Target, a VOC domain-containing protein from Hyphomicrobiales: MSLFDHIGFKARDINRSLSFYESCMPELGLDVIARSGSGFFVSGGERAPVPFLWIYGGDPAGEHGEDRPGDRLHLMFTAGSREEVEAFYKAAIRAGGKDSGSPSYQGPEEMGYYAALVFDPDGNTLEAGFRERKR

Starting binder, a 70-residue minibinder: GLSPEERFRQDVRQMADDVRELMPDKTVDASFDTDPDGRPYAELDVRDKDGNRIAFARLPMDHVEIGFNN

In silico complex, binder last:
Amino acid sequence: MSLFDHIGFKARDINRSLSFYESCMPELGLDVIARSGSGFFVSGGERAPVPFLWIYGGDPAGEHGEDRPGDRLHLMFTAGSREEVEAFYKAAIRAGGKDSGSPSYQGPEEMGYYAALVFDPDGNTLEAGFRERKR
Amino acid sequence: GLSPEERFRQDVRQMADDVRELMPDKTVDASFDTDPDGRPYAELDVRDKDGNRIAFARLPMDHVEIGFNN
Repeated sequence: MSLFDHIGFKARDINRSLSFYESCMPELGLDVIARSGSGFFVSGGERAPVPFLWIYGGDPAGEHGEDRPGDRLHLMFTAGSREEVEAFYKAAIRAGGKDSGSPSYQGPEEMGYYAALVFDPDGNTLEAGFRERKR
Repeated sequence: GLSPEERFRQDVRQMADDVRELMPDKTVDASFDTDPDGRPYAELDVRDKDGNRIAFARLPMDHVEIGFNN
């Protein structure tokens, strides 16, 4: 039997992507690991080495200068608090990410889902969300 | 052999099965569609028993690789 180990995807400018992910992933408790000229990894470090992201140099297929459905990766990360969501968002924006949804409750507030969304340098959507416990 | 799109669909279904095995109390939905240009993509949607989304990925076939243990 197999268990998935990672998701790999391309970054047009690997050095820009490395700088971006190094700025924002630690706010979610994730490590950027094993940097090289051909790519880097994002994981939970020694405690949670899998699954991981492998981000490597290359031109994403179908890139036309504007983002389209099917050309975009969308990944949702779990945050441990609203403060982590906010810190992730601020770090991502400061590192040159683009806003896709500032920190706020997504959907009905009584559902307790507090999240932020940004675009990485290649237009992939990163969503960080915190699920509040309900009474 | 399998075409690239058939292999992609197989890989996404295997990932969904792996998540179901790890999280037997969650609902995992793997869906497949094409964008307006005909490019295939998948969505993996994981929800708890109350219907709350707890994990989500959109995986364009042309932009992602899915690696498996073994």

The site spans target strands around H6–G8 and H74–M76, along with nearby loops. The binder's third and fourth strands pair with these strands, while its first helix rests on target L3 and F4. All structures and binding effects here are computed, not measured. Mutations always refer to the binder, and each design is compared with the parent, the best design so far.

What do V19I, M23R, R39Y and H63Q do together?

Prediction: Affinity increases greatly, and this design becomes the parent. Helix residue I19 keeps the contact with target F4, and loop residue R23 newly reaches target G45 and E46. Y39 gives up a salt bridge to target D71 but removes a like charge near target R68. Q63 shifts from target P60 and D71 to R72 and the L73 backbone. No single mutation can be credited.

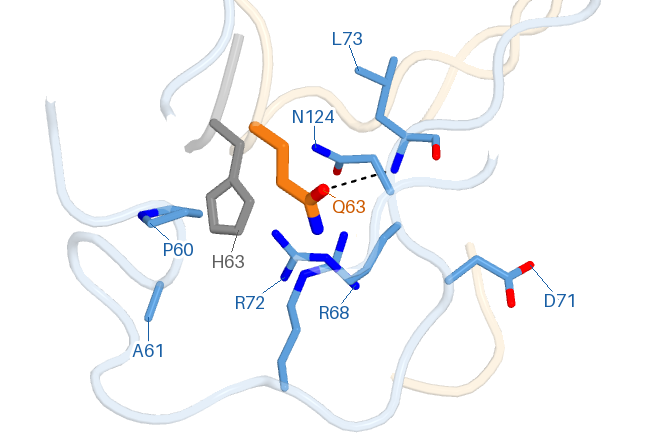
H63Q near target D71, R72 and L73, with the old side chain gray, the new one orange and target residues blue. Here and below, any dashes link polar atoms that lie close in one sampled model; only those that persist from model to model count as bonds in the text.

How does a design with L22M, R23G, D35S and V64L fare?

Prediction: It is far less likely to bind, by the model, and has no reliable placement. Glycine cannot replace R23's hydrogen bond to target G45, and leucine may fit poorly against target I7. Binder L22 and D35 had little contact to lose.

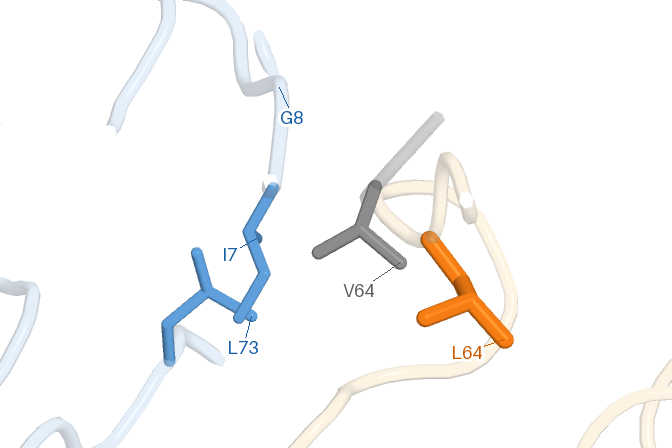
V64L beside target I7, G8 and L73.

What about Y39S, R58E, L59I and Q63K?

Prediction: Binding is severely impaired, leaving the complex uncertain. R58E puts an acid where a salt bridge to target D71 was, and Q63K brings positive charge toward target R72. Either could repel, though the mutations also alter contacts with target H64 and I7.

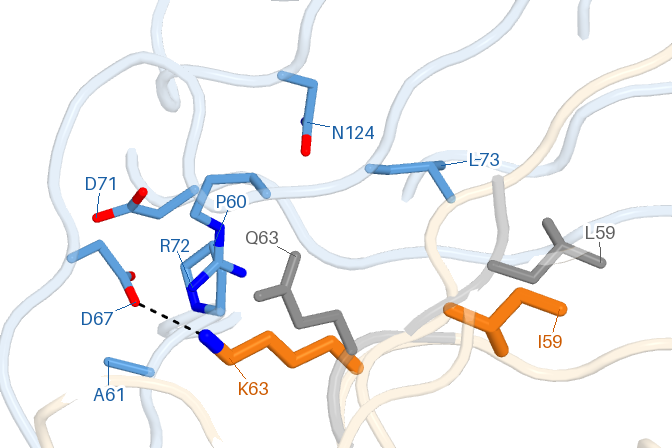
Q63K and L59I with target residues including D71, R72 and L73.

What happens with V64Y alone?

Prediction: The design badly underperforms in silico. The parent's loop valine sits against target I7, whereas tyrosine yields no credible complex, suggesting too little room for a ring.

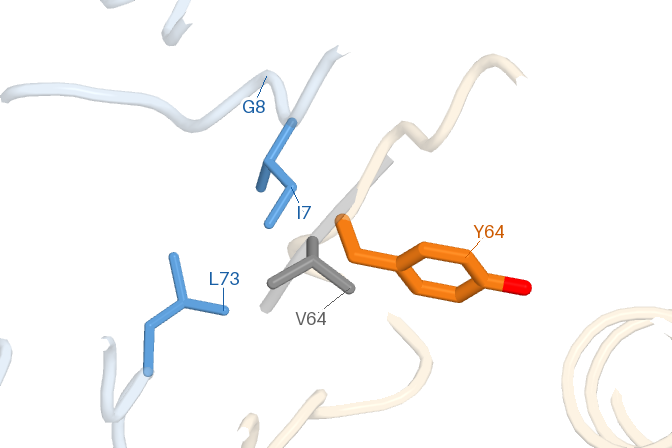
V64Y next to target I7, G8 and L73.

What comes of Y39M with L44Y?

Prediction: Affinity is essentially unchanged, so the parent stays. On the second strand, M39 loses the contact with target H64, while Y44 gains a hydrogen bond to the target P49 backbone. These changes may cancel, or both may matter little.

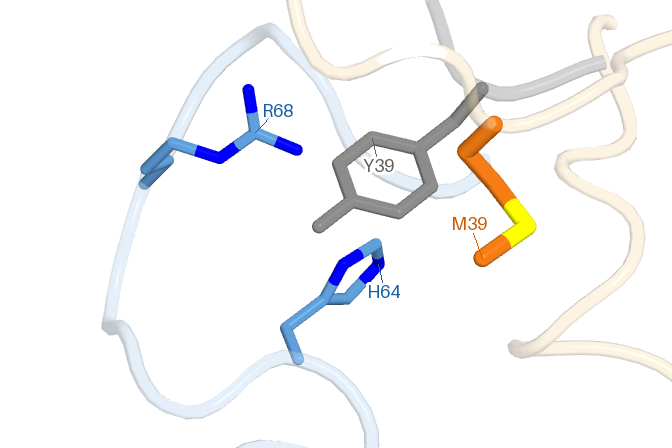
Y39M near target H64 and R68.

How do Y39W, I54D, F56Y and P60I affect binding?

Prediction: Affinity decreases sharply, and the model cannot place the binder reliably. Three of the mutations lie on the third strand, where I54 meets target T78, F56 covers H74 and M76, and P60 touches R72 and L73. Added polarity or bulk may disturb that pairing.

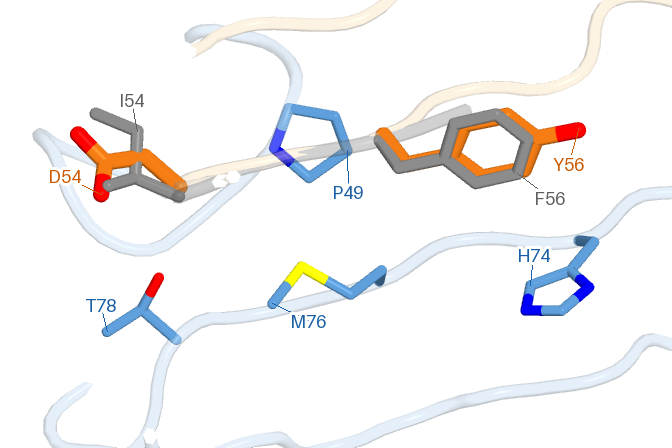
F56Y and I54D overlaid on the parent's pose, near target H74, M76 and T78.

And P60W by itself?

Prediction: Binding becomes much less likely, with no dependable pose. Proline fits against target R72 and L73 at the end of the third strand. Tryptophan probably crowds them or loses a backbone shape that proline holds.

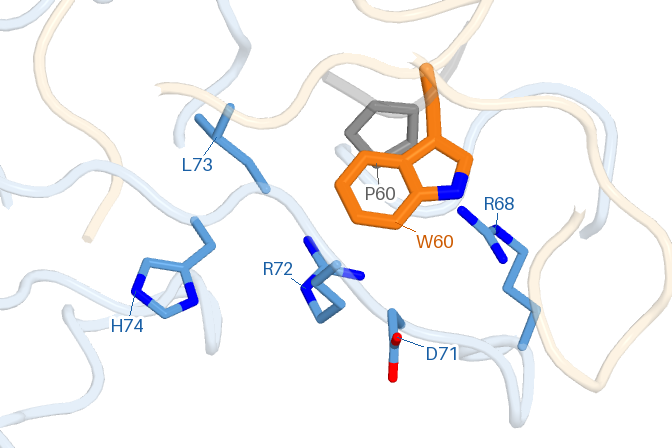
P60W overlaid on the parent's pose, beside target R72, L73 and H74.

What is the effect of D35E, R58T, D62R and Q63G?

Prediction: This design falls far below the parent in silico, and its placement is unresolved. It removes the side chains that bond to target D71 (binder R58), H64 (binder D62) and L73 (binder Q63). Their separate costs are unknown.

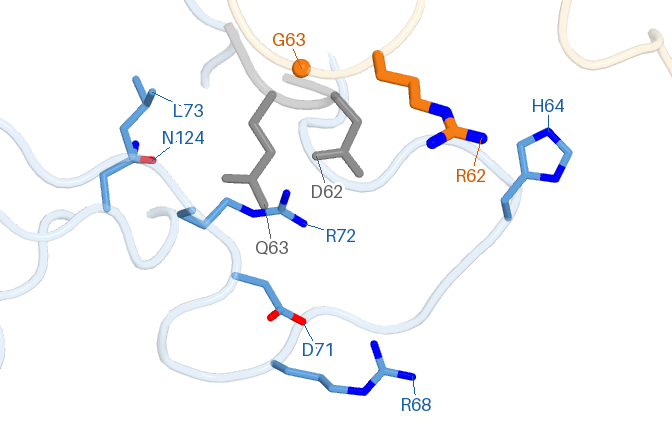
Q63G and D62R near target H64, R68, R72 and L73.

Do A55V and N69Q change anything?

Prediction: Binding is about as likely as before, and neither is kept. Strand residue V55 touches target F77 instead of P49. Q69 retains the backbone pairing with target L3 and adds a hydrogen bond to D5, while other contacts come and go.

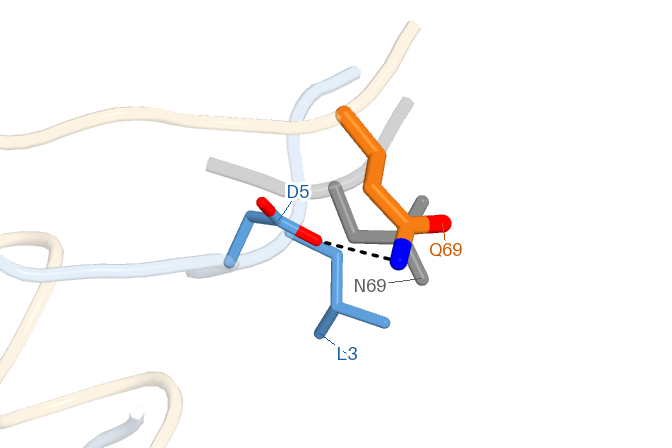
N69Q beside target L3 and D5.

What does pairing R58T with D62Q do?

Prediction: It strongly impairs binding, and no trustworthy complex emerges. Threonine cannot form R58's salt bridge with target D71, and glutamine removes the charge beside target H64. Either loss could be responsible.

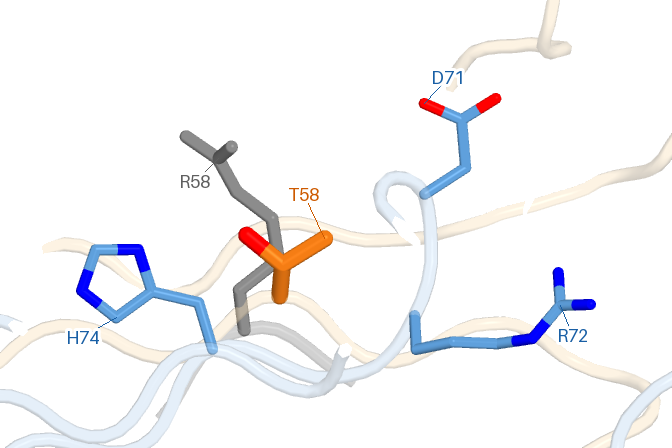
R58T near target D71, R72 and H74.

How does N52D fare?

Prediction: The design outperforms the parent in silico and replaces it. This loop position already touches target R131. Aspartate keeps that contact and adds a salt bridge, so charge pairing with little change in shape is the likely reason.

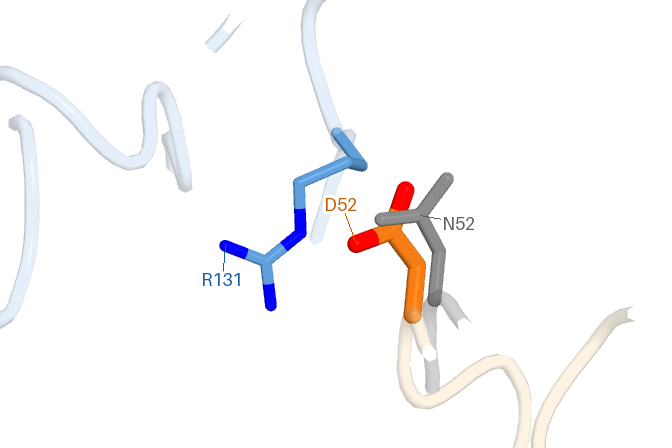
N52D beside target R131.

What follows from M15L and P36K?

Prediction: Affinity increases, making this the new parent. On the helix, L15 keeps target I7 and trades F4 for D5 and V50, while binder I19 also gains V50. Position 36 makes no lasting target contact either way. Better nonpolar packing is plausible, but the two mutations are not separated.

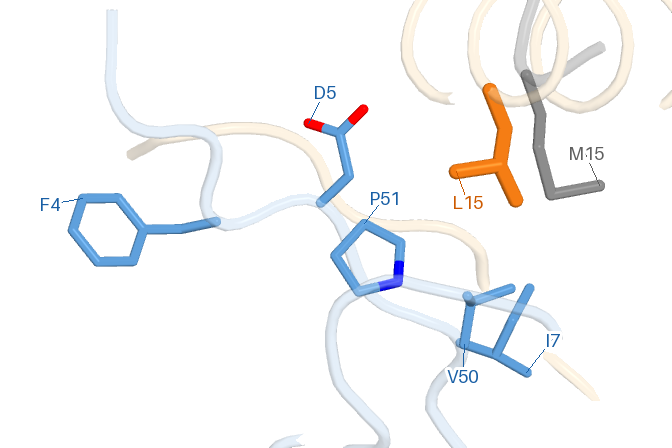
M15L among target F4, D5, I7, V50 and P51.

What if A55V is combined with D62E?

Prediction: Affinity drops steeply. V55 moves from target P49 to A48, and the longer E62 touches target P69, losing the salt bridge that D62 makes with target R68 in this parent. A55V appeared in a neutral design earlier, which casts suspicion on D62E without proving it.

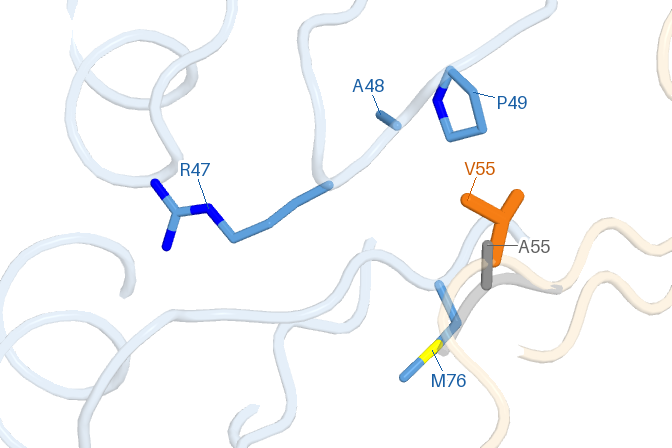
A55V near target R47, A48, P49 and M76.

What do V46S and G67A bring?

Prediction: The design is less likely to bind. S46 loses a marginal contact with target P49. A67 keeps the backbone pairing with target H6 and adds a methyl against it, while binder L15 and D18 lose target D5. The methyl may shift the fit, or serine may weaken the binder's own sheet.

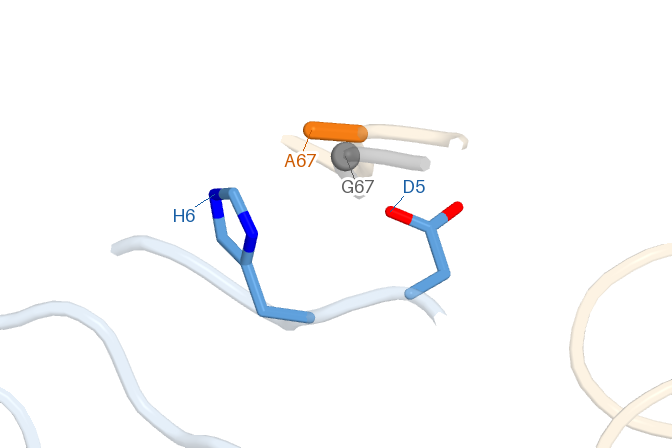
G67A beside target D5 and H6.

Does D18S make a difference?

Prediction: Affinity holds about level, and the parent remains. On the helix, serine replaces a like-charge encounter with target D5 by a hydrogen bond. Binder I19 loses target V50, however, perhaps offsetting any benefit.

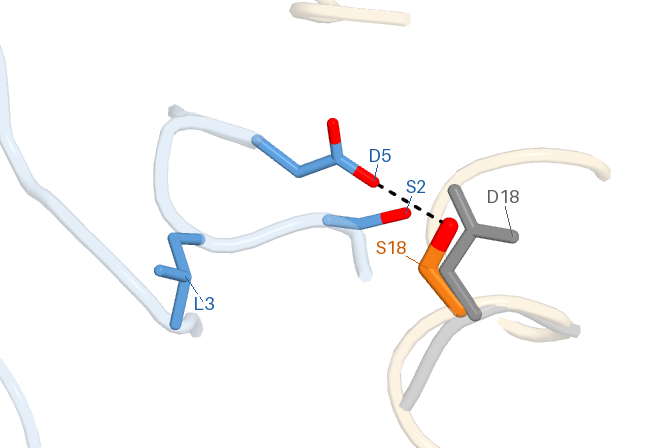
D18S near target S2, L3 and D5.

How about R23V with F68R?

Prediction: The pair underperforms in silico. Binder R68 gains a salt bridge with target D5, but V23, now against target P49, cannot make arginine's hydrogen bonds to the G45 and A48 backbone. Binder A55 and A57 also lose P49. The loosened grip on this loop may outweigh the new charge pair.

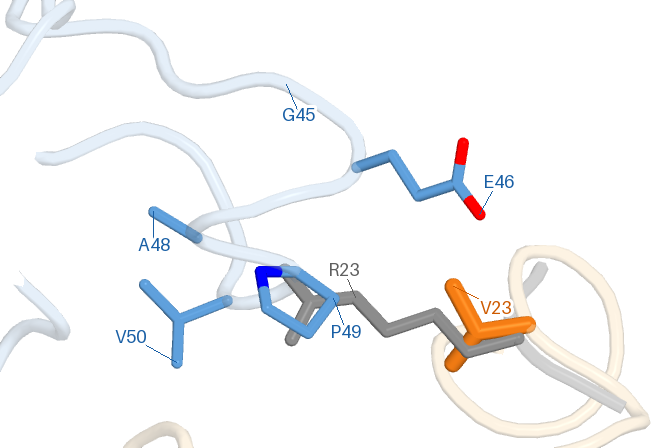
R23V beside target G45, E46, A48, P49 and V50.

What results from A57G and L59I?

Prediction: Binding is greatly impaired, with no convincing pose. Both lie on the third strand. Glycine removes the methyl against target P49 and may loosen the strand, while isoleucine changes the branching against target I7.

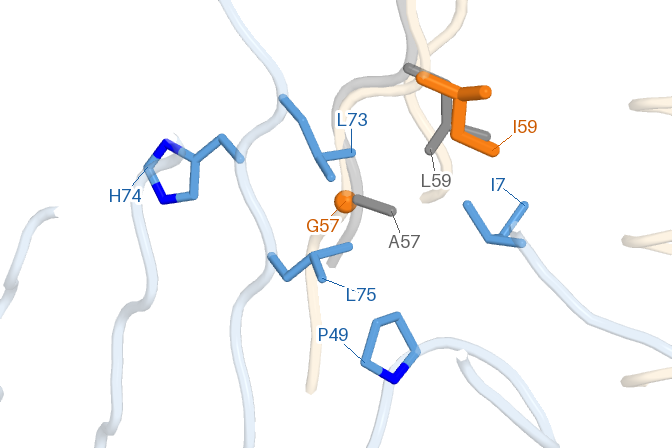
A57G and L59I overlaid on the parent's pose, near target I7, P49 and H74.

How does a design with L15K, Y39L, R58G and V64L compare?

Prediction: It is much less likely to bind, and the model settles on no clear complex. K15 brings charge to nonpolar target I7 and V50, and G58 may destabilize pairing with target H74. Contacts of binder Y39 with target R68 and P69, and of V64 with I7, are also at risk.

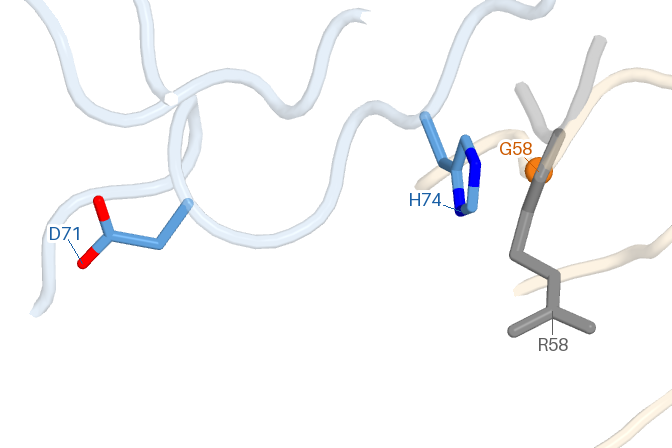
R58G near target D71 and H74.

The best design carries M15L, V19I, M23R, P36K, R39Y, N52D and H63Q, and far outperforms the start in silico, with a confidently modelled interface: GLSPEERFRQDVRQLADDIRELRPDKTVDASFDTDKDGYPYAELDVRDKDGDRIAFARLPMDQVEIGFNN

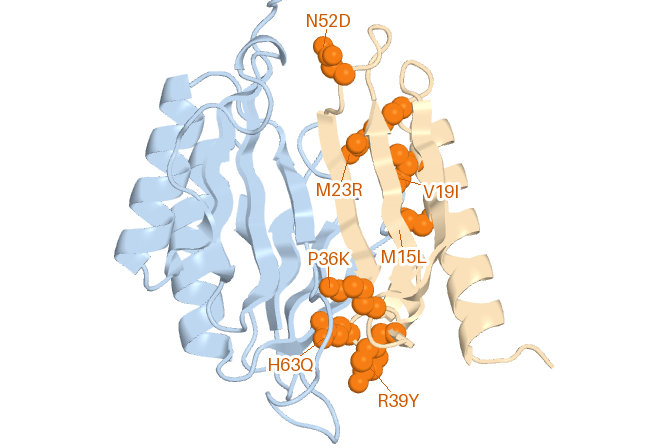
The final complex, with the target pale blue, the binder pale orange and side chains that differ from the start as orange spheres.

What does this target want from a binder?

The predictions favor backbone pairing of binder F56 and R58 with target M76 and H74, and of binder E65 and G67 with target G8 and H6. Around this frame they favor nonpolar side chains: binder L15, L59 and V64 on target I7, L15 and I19 on V50, small alanines at 55 and 57 on P49, and P60 against R72 and L73.

At the edges, they favor a long hydrogen-bond donor at binder 23 for the target G45–A48 loop, and aspartates at 52 and 62 near target R131 and R68, although the final model shows D52 touching R131 without the salt bridge. Neutral Y39 and Q63 suit the target's R68–R72 loop, while serine at 18 is tolerated.

The clearest things to avoid are large aromatics at binder 60 and 64, each predicted to be very damaging alone. Replacing R23, R58, L59 or D62 also accompanies lower predicted affinity every time, but only in combinations, so those warnings are less certain.